Student: The target is a DUF2185 domain-containing protein from Myxococcota: METPMSDREFAAYVCDHVFEGSRPVLLVAHEDGAWQFLCGDSHGSDAIPRVVGMNHILDADPSLRDVLNLPNNWEAERSSVGLAWTRTRLDPTAQ

The starting design is a 94-residue minibinder: LLSPAEYRELLVERYPGARIRDRDGREVARPDELGEGLRDARVQRLGEDWLTFTFAAEDEDGERVFLILFVDANDPRRVEIEVLRFRALRRRRR

Predicted starting complex, target first:
Amino acid sequence: METPMSDREFAAYVCDHVFEGSRPVLLVAHEDGAWQFLCGDSHGSDAIPRVVGMNHILDADPSLRDVLNLPNNWEAERSSVGLAWTRTRLDPTAQ
Amino acid sequence: LLSPAEYRELLVERYPGARIRDRDGREVARPDELGEGLRDARVQRLGEDWLTFTFAAEDEDGERVFLILFVDANDPRRVEIEVLRFRALRRRRR
């Protein structure tokens, strides 16, 4: 875990539902060095990422700490809060 | 903060072929026009020290990507750019 210098180093992306707090995080992606915390529902093509500090997300749902070890180019998904994470590699052709 | 033209130069250098769209999907700029778009972009404060500017774009295959410009509020020449494939959009395997 890197020592935080600024919120820039701990910036993460969320969908509108997670940003507004209307749905829990059920899908986490660590891809191309970026972290995404998402509700897991389908969104229309108009969905736009919101930028937040990771501490804000972790304060709202501390169980997300369990997936911070997710390697780059992996995602994790759970059926509901409190259930186990299923981890899947995002790059099927390498590694 | 740097001028809009200076931020545009950073994005033009990094992503010369991108097309910038507003929240309604309307194409509003190319990277060489981005300075005008900064006034209309989604701007968020990230902590005390950063501003973010979020622009919709397309990669060379026409797939939606987002350009996120992180501007250090205390040093406007310090700009970092990320390209995001947003997993909230449905994605086909291939």

How does it sit on the target?

Tutor: All structures and binding effects here are computed, not measured. The binder lays four strands across target Y13, I48, P49 and V51. Binder E80 and E82 form salt bridges with target R8. In the loop after the fourth strand, binder F86 nestles among target V14, C15, L38 and A47 to P49, while binder R87 pairs with target E31.

Student: Binder L46, on the first strand, touches target D7, V51 and V52, while loop residue A73 has no stable contact. L46->F/A73->E: keep or toss, binding-wise?

Tutor: Either. Predicted binding is about the same, so the starting design stays. F46 adds target A11 and G53 to its neighbors, and E73 finds no partner. There seems to be room for a ring, but little reward.

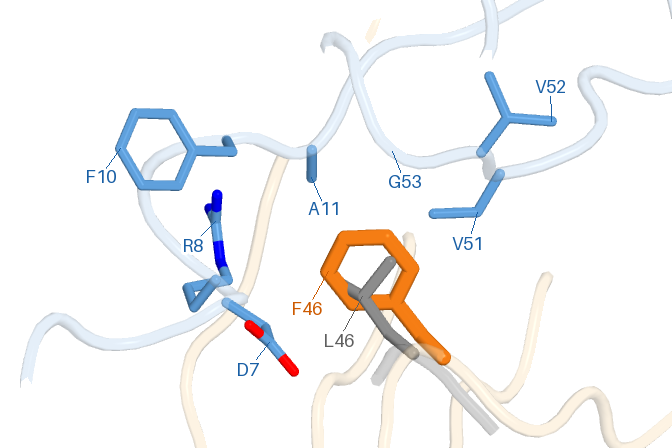
L46->F is shown near target D7, A11, V51 and V52, with the old side chain gray, the new one orange and target residues blue. In every panel, a dashed line is a polar contact in that particular model; some don't hold up in repeat predictions, and the text doesn't count them.

Student: Binder F66, on the third strand, rests on target I48 and P49, while R87 contacts target E31, Q36 and L90. Should I expect F66->V/R87->N to leave binding intact, or change it?

Tutor: Change it, much for the worse, by prediction. The binder shifts, V66 retains only target P49, and N87 just grazes target S45. Reduced hydrophobic cover and the lost salt bridge could both contribute.

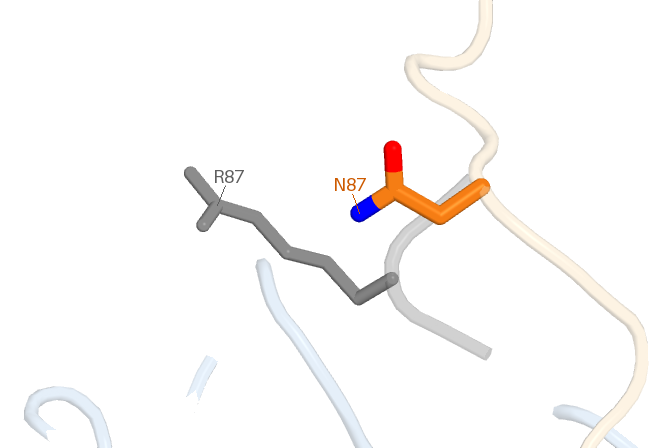
R87->N is shown with the old binder overlaid on the new pose and no target residue near enough to draw.

Student: On the first strand, binder Q44 hydrogen-bonds to the backbone of target V51. On the third, I68 touches target Y13. Following Q44->D/I68->T, how does binding compare with the start?

Tutor: It is predicted to be better, making this the best design so far, and both mutations carry forward. D44 keeps the backbone bond and adds a salt bridge to target R50, while T68 hydrogen-bonds to target Y13. Each plausibly helps by giving a polar target group a partner.

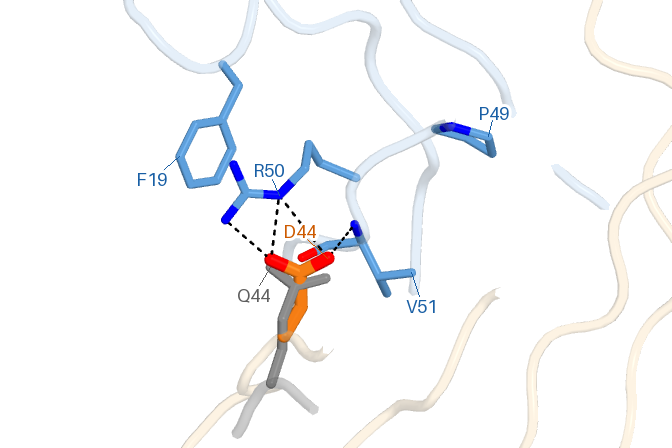
Q44->D is shown with target F19, P49, R50 and V51.

Student: Binder D44 now pairs with target R50, and E80, on the fourth strand, with target R8. D44->F/E80->R: keep or toss?

Tutor: Toss; modelled binding worsens. The pose moves, with F44 against target V51 and V52 and R80 only brushing target M5. Neither replacement can form a salt bridge with arginine, which probably explains the loss.

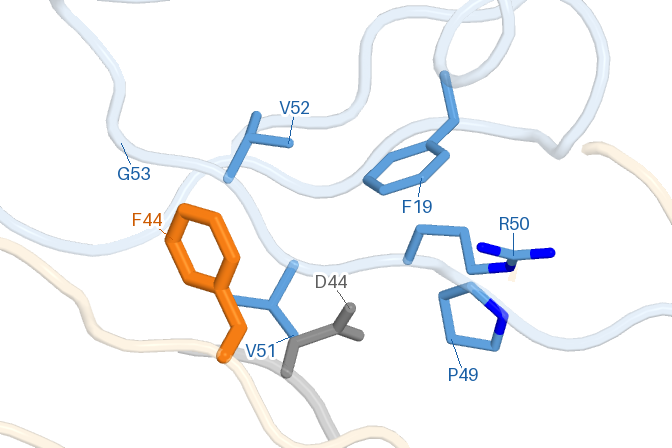
D44->F is shown with target R50, V51 and V52.

Student: Binder T68 hydrogen-bonds to target Y13, and E80 pairs with target R8. Would T68->M/E80->Q leave binding intact?

Tutor: No, the prediction changes for the worse. M68 lies against target Y13 and P49 without the hydrogen bond, and Q80 bonds to target R8 without an opposing charge. These seem poorer substitutes for the original polar pairings.

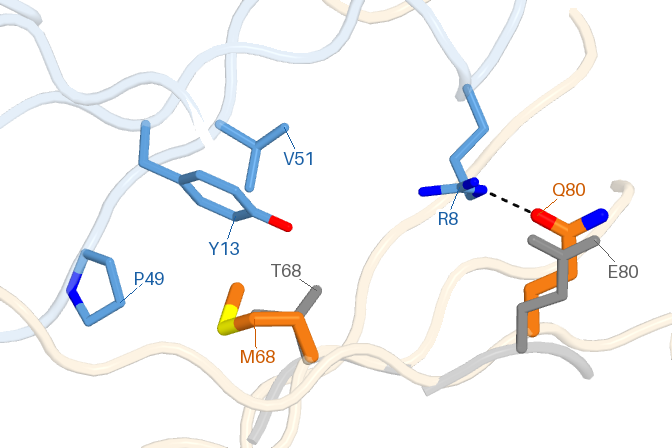
T68->M/E80->Q is shown with target R8, Y13, P49 and V51.

Student: Binder F70, on the third strand, covers target R8 and A11, while E82, on the fourth, links target R8 and Y13. How does F70->R/E82->A compare with the best design so far?

Tutor: It is predicted to bind far worse. R70 skims target E9 and A11, A82 has no lasting contact, and binder T68 loses its bond to target Y13. Removing an acid while adding positive charge near target R8 is likely unfavorable.

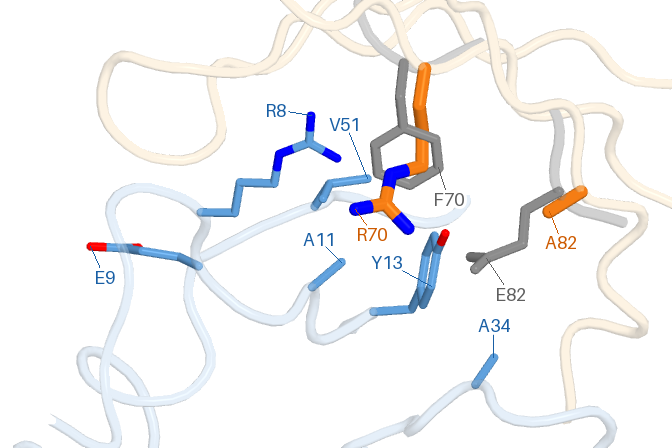
F70->R/E82->A is shown with target R8, E9, A11 and Y13.

Student: Binder loop residue E48 grazes target D7, and T54, on the second strand, touches target I48 and P49. Keep or toss E48->N/T54->M?

Tutor: Toss; computed binding weakens. N48 makes no stable contact, and M54 trades target I48 for Y13 while retaining P49. The longer side chain may fit poorly here, though its effect isn't isolated.

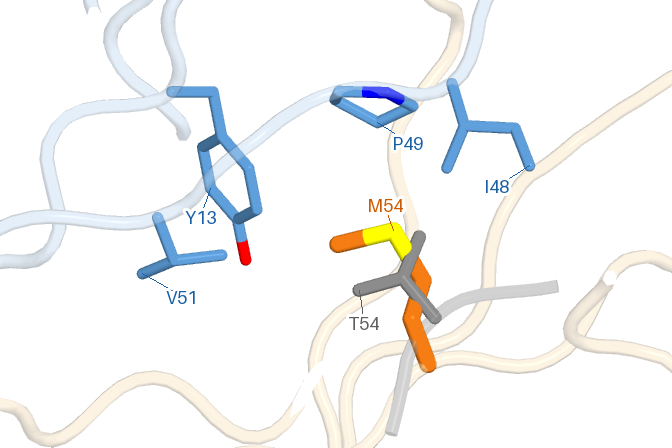
T54->M is shown with target Y13, I48, P49 and V51.

Student: Neither binder D24, in a loop, nor E58, on the second strand, consistently touches the target. Should D24->R/E58->R leave binding intact, or change it?

Tutor: Change it, for the better, in the prediction, and both mutations join the best design so far. R24 forms salt bridges with target E31 and D32 and hydrogen-bonds to the backbone of target P92. R58 finds no partner. Matching that acidic patch is a plausible reason, but the overall charge change could also matter.

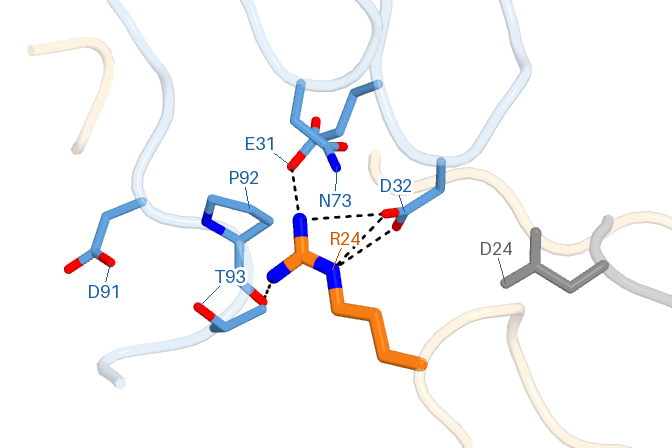
D24->R is shown near target E31, D32 and P92, with the old binder overlaid on the new pose.

Student: Binder R42, on the first strand, lies against target R50 despite their like charges, and helix residue D40 has no regular contact. After D40->N/R42->L, how does binding compare?

Tutor: It is predicted to be worse than in the best design so far. Neither new residue holds a contact, and binder T54 loses target I48. The arginine's packing may be worth more than its repulsion costs.

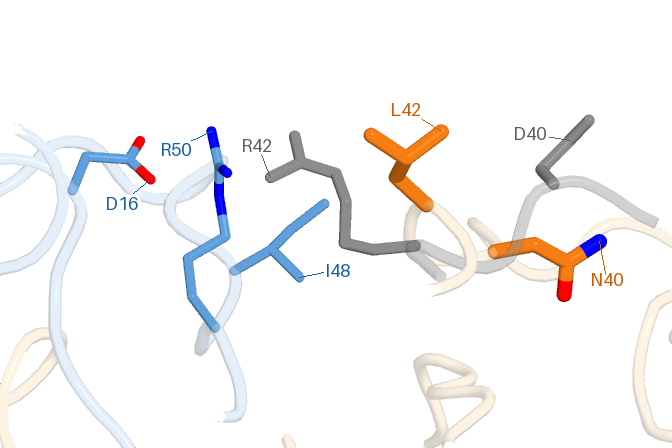
D40->N/R42->L is shown with target D16, I48 and R50.

Student: Binder T54 meets target I48 and P49, while L84, on the fourth strand, meets target Y13, Q36 and P49. T54->W/L84->N: keep or toss?

Tutor: Toss; expected binding worsens. W54 touches only target I48, and N84 exchanges its packing for a hydrogen bond to target Y13. Both let go of target P49, suggesting that nonpolar cover matters there.

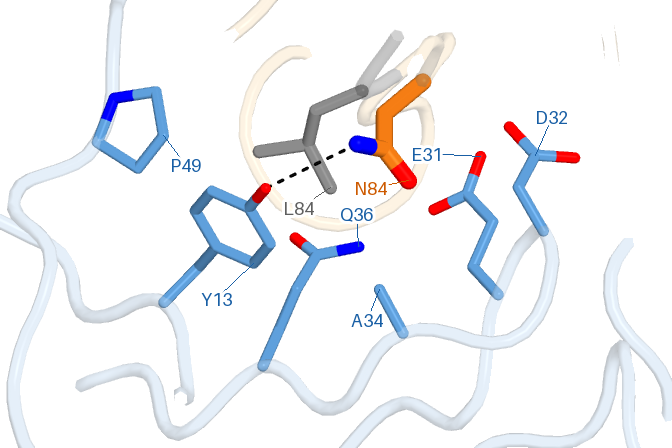
L84->N is shown with target Y13, Q36 and P49.

Student: Binder loop residue E27 and helix residue D40 both lack stable target contacts. Would E27->L/D40->N change binding?

Tutor: It leaves predicted binding intact, and neither mutation is adopted. Both positions remain without partners. Since N40 is tolerated here, R42->L is the likelier cause of the loss in that earlier pair.

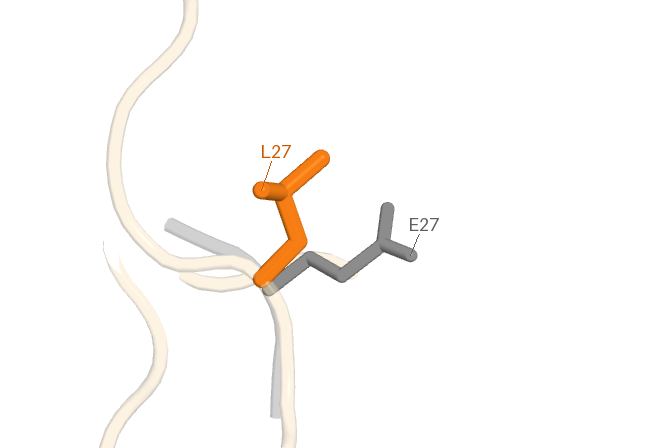
E27->L is shown with no target residue close enough to appear.

Student: Binder D44 holds target R50 and V51, and W50, on the second strand, leans on target R8. How does D44->W/W50->Q compare with the best design so far?

Tutor: Its modelled binding is far worse. W44 touches target I48, R50 and V51 but loses the salt bridge and hydrogen bond, while Q50 merely brushes target D7. Loosening the hold on both target arginines is the likely cost.

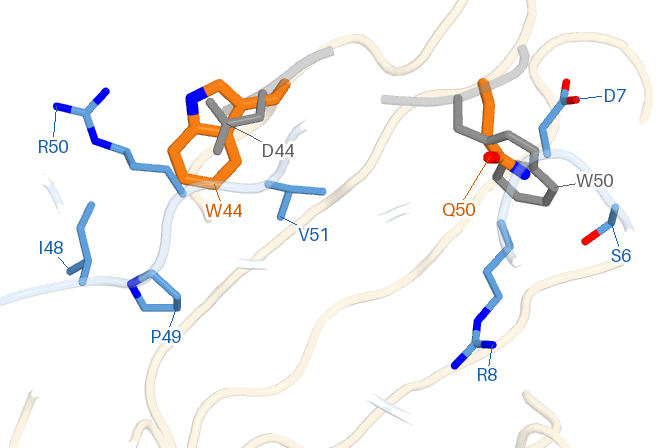
D44->W/W50->Q is shown with target D7, R8, I48, R50 and V51.

Student: D44->V/E80->D alters the binder's salt-bridge partners for target R50 and R8. Keep or toss?

Tutor: Toss; predicted binding declines. V44 only skims target E9 and G53, and D80 loses its contact. Aspartate preserves the charge but may be too short to reach target R8.

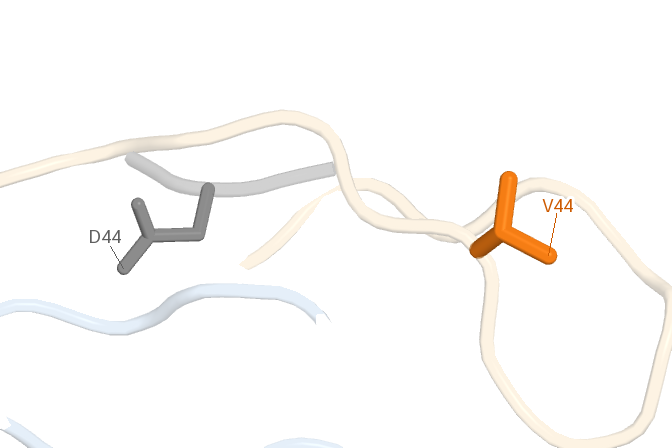
D44->V is shown with the old binder overlaid on the new pose and no target residue within drawing range.

Student: In the binder's last loop, R87 engages target E31, Q36 and L90, and A88 touches target L38 and H43. Should R87->K/A88->Y leave binding intact?

Tutor: No, it is expected to worsen. K87 holds no contact, while Y88 lies on target C15, L38 and P49, and binder F86 loses target A47 and I48. Lysine may lack arginine's reach, and tyrosine may compete with F86 for space.

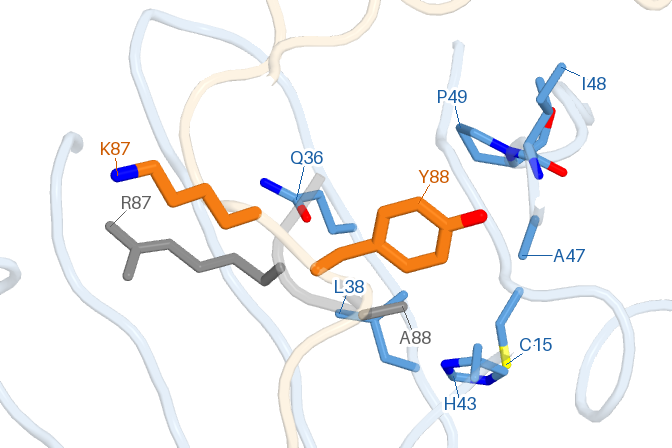
R87->K/A88->Y is shown with target C15, Q36, L38, H43 and P49.

Student: Binder R24 contacts target E31, D32 and P92, while loop residue L89 grazes target H43, G44 and A47. Following R24->D/L89->F, how does binding compare?

Tutor: It is predicted to be comparable, so the best design so far stands. D24 loses those contacts, but F89 rests on target G44, S45 and A47, and its backbone bonds to target S42. A gain may offset a loss, or both effects may be small.

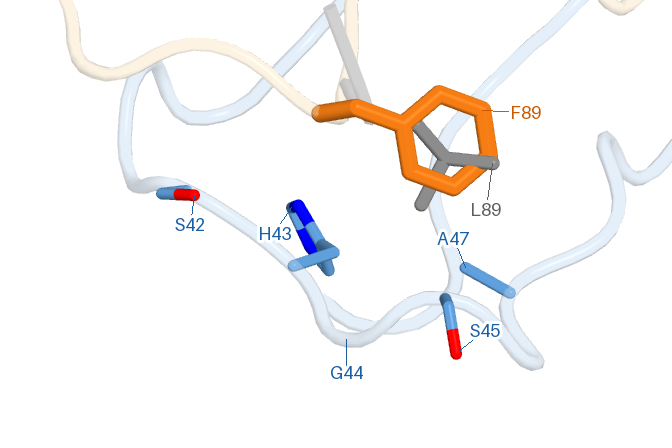
L89->F is shown with target S42, H43, G44, S45 and A47.

Student: Binder D44 bonds to target R50 and V51, and F86 sits among target C15, A47, I48 and P49. D44->I/F86->A: keep or toss?

Tutor: Toss; computed binding falls sharply. I44 scarcely reaches target F19 and V51, and A86 only brushes target E31 and Q36. The loop's backbone bonds to target Q36 also disappear. Vacating the hydrophobic patch probably compounds the lost salt bridge.

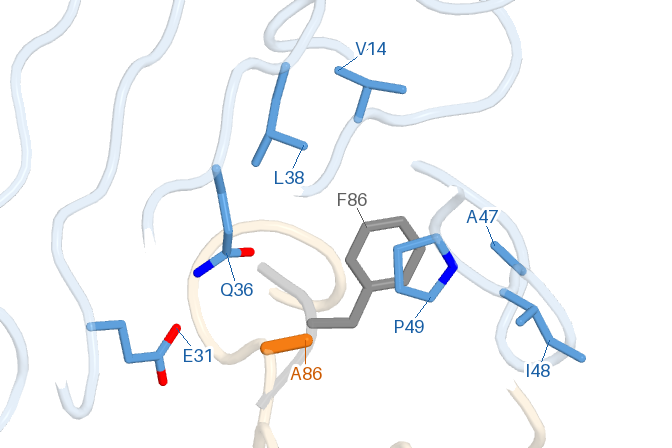
F86->A is shown with target E31, Q36, A47, I48 and P49.

Student: R24->D/D44->Q restores two starting residues where the binder now pairs with target E31, D32 and R50. Does that change binding?

Tutor: Yes, for the worse, by prediction. D24 has no partner, and Q44 still contacts target R50 and V51 but without a salt bridge. That points to the value of charge pairing, without separating the two sites.

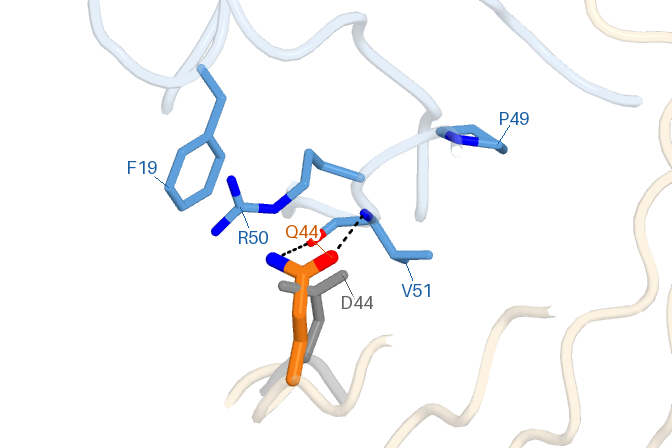
D44->Q is shown with target F19, P49, R50 and V51.

Student: Binder F86 occupies the patch around target C15 and P49, and L89 lightly touches target H43, G44 and A47. How does F86->P/L89->F compare with the best design so far?

Tutor: It is modelled to bind comparably, and isn't carried forward. The pose shifts and P86 loses contact, but F89 takes over target C15, A47, I48 and P49, also reaching L38 and H43. Apparently another loop position can supply the ring.

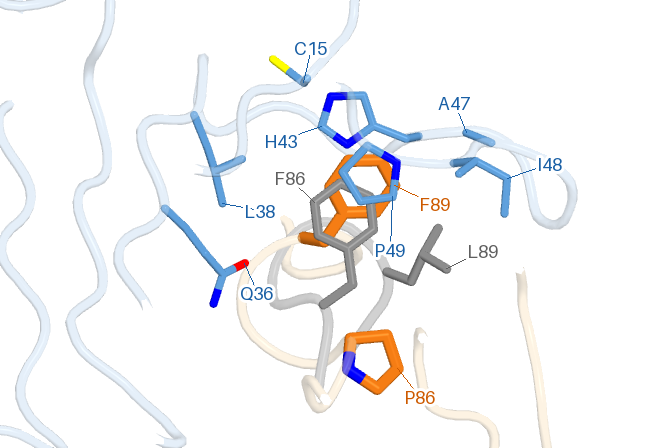
F86->P/L89->F is shown near target C15, L38, H43 and P49, with the old binder overlaid on the new pose.

Student: Binder T54 rests on target I48 and P49, while L89 skims the target loop around G44. T54->Y/L89->S: keep or toss?

Tutor: Toss; predicted binding is far worse. Y54 hardly touches target P49, and S89 meets target S45 and A47. The contacts don't explain so large a drop, though every design enlarging binder T54 fares worse, suggesting limited room.

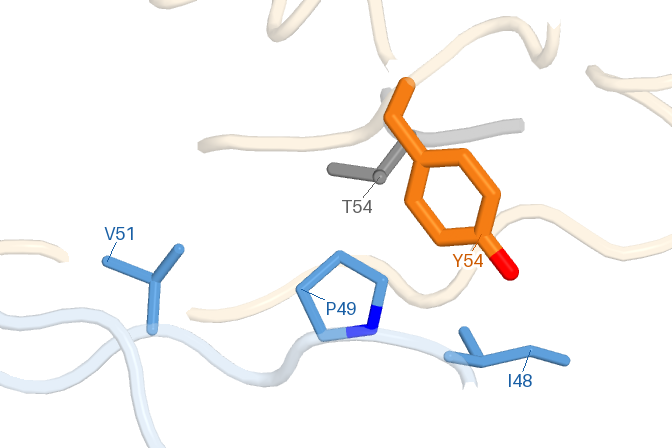
T54->Y is shown with target I48, P49 and V51.

Student: Which design is best overall?

Tutor: The one carrying D24->R/Q44->D/E58->R/I68->T, which has a confidently modelled interface and is predicted to bind far better than the start: LLSPAEYRELLVERYPGARIRDRRGREVARPDELGEGLRDARVDRLGEDWLTFTFAARDEDGERVFLTLFVDANDPRRVEIEVLRFRALRRRRR

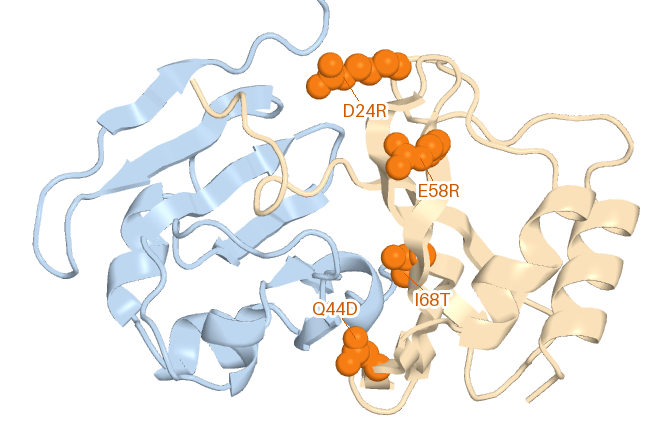
The whole final complex is shown with the target pale blue, the binder pale orange and side chains differing from the start as orange spheres.

Student: So what does this target want from a binder?

Tutor: Because mutations come in pairs, individual roles are inferences. The predictions favor a hydrophobic center bordered by matched charges. Binder F66 and L84 cover target P49, with compact T54 beside them, and a phenylalanine at 86, or alternatively 89, fills the patch by target C15.

Around that center, they favor binder D44 for target R50, and binder T68 and E82 for hydrogen bonds to target Y13. Target R8 suits glutamates at binder 80 and 82, with aromatic packing from W50 and F70. Binder R87, and possibly R24, complement the acidic region around target E31, and binder R42 seems worth retaining despite a like-charged neighbor.

They disfavor bulk at binder 54, uncharged residues at 44, positive charge facing target R8, and removing the loop's aromatic ring without supplying another.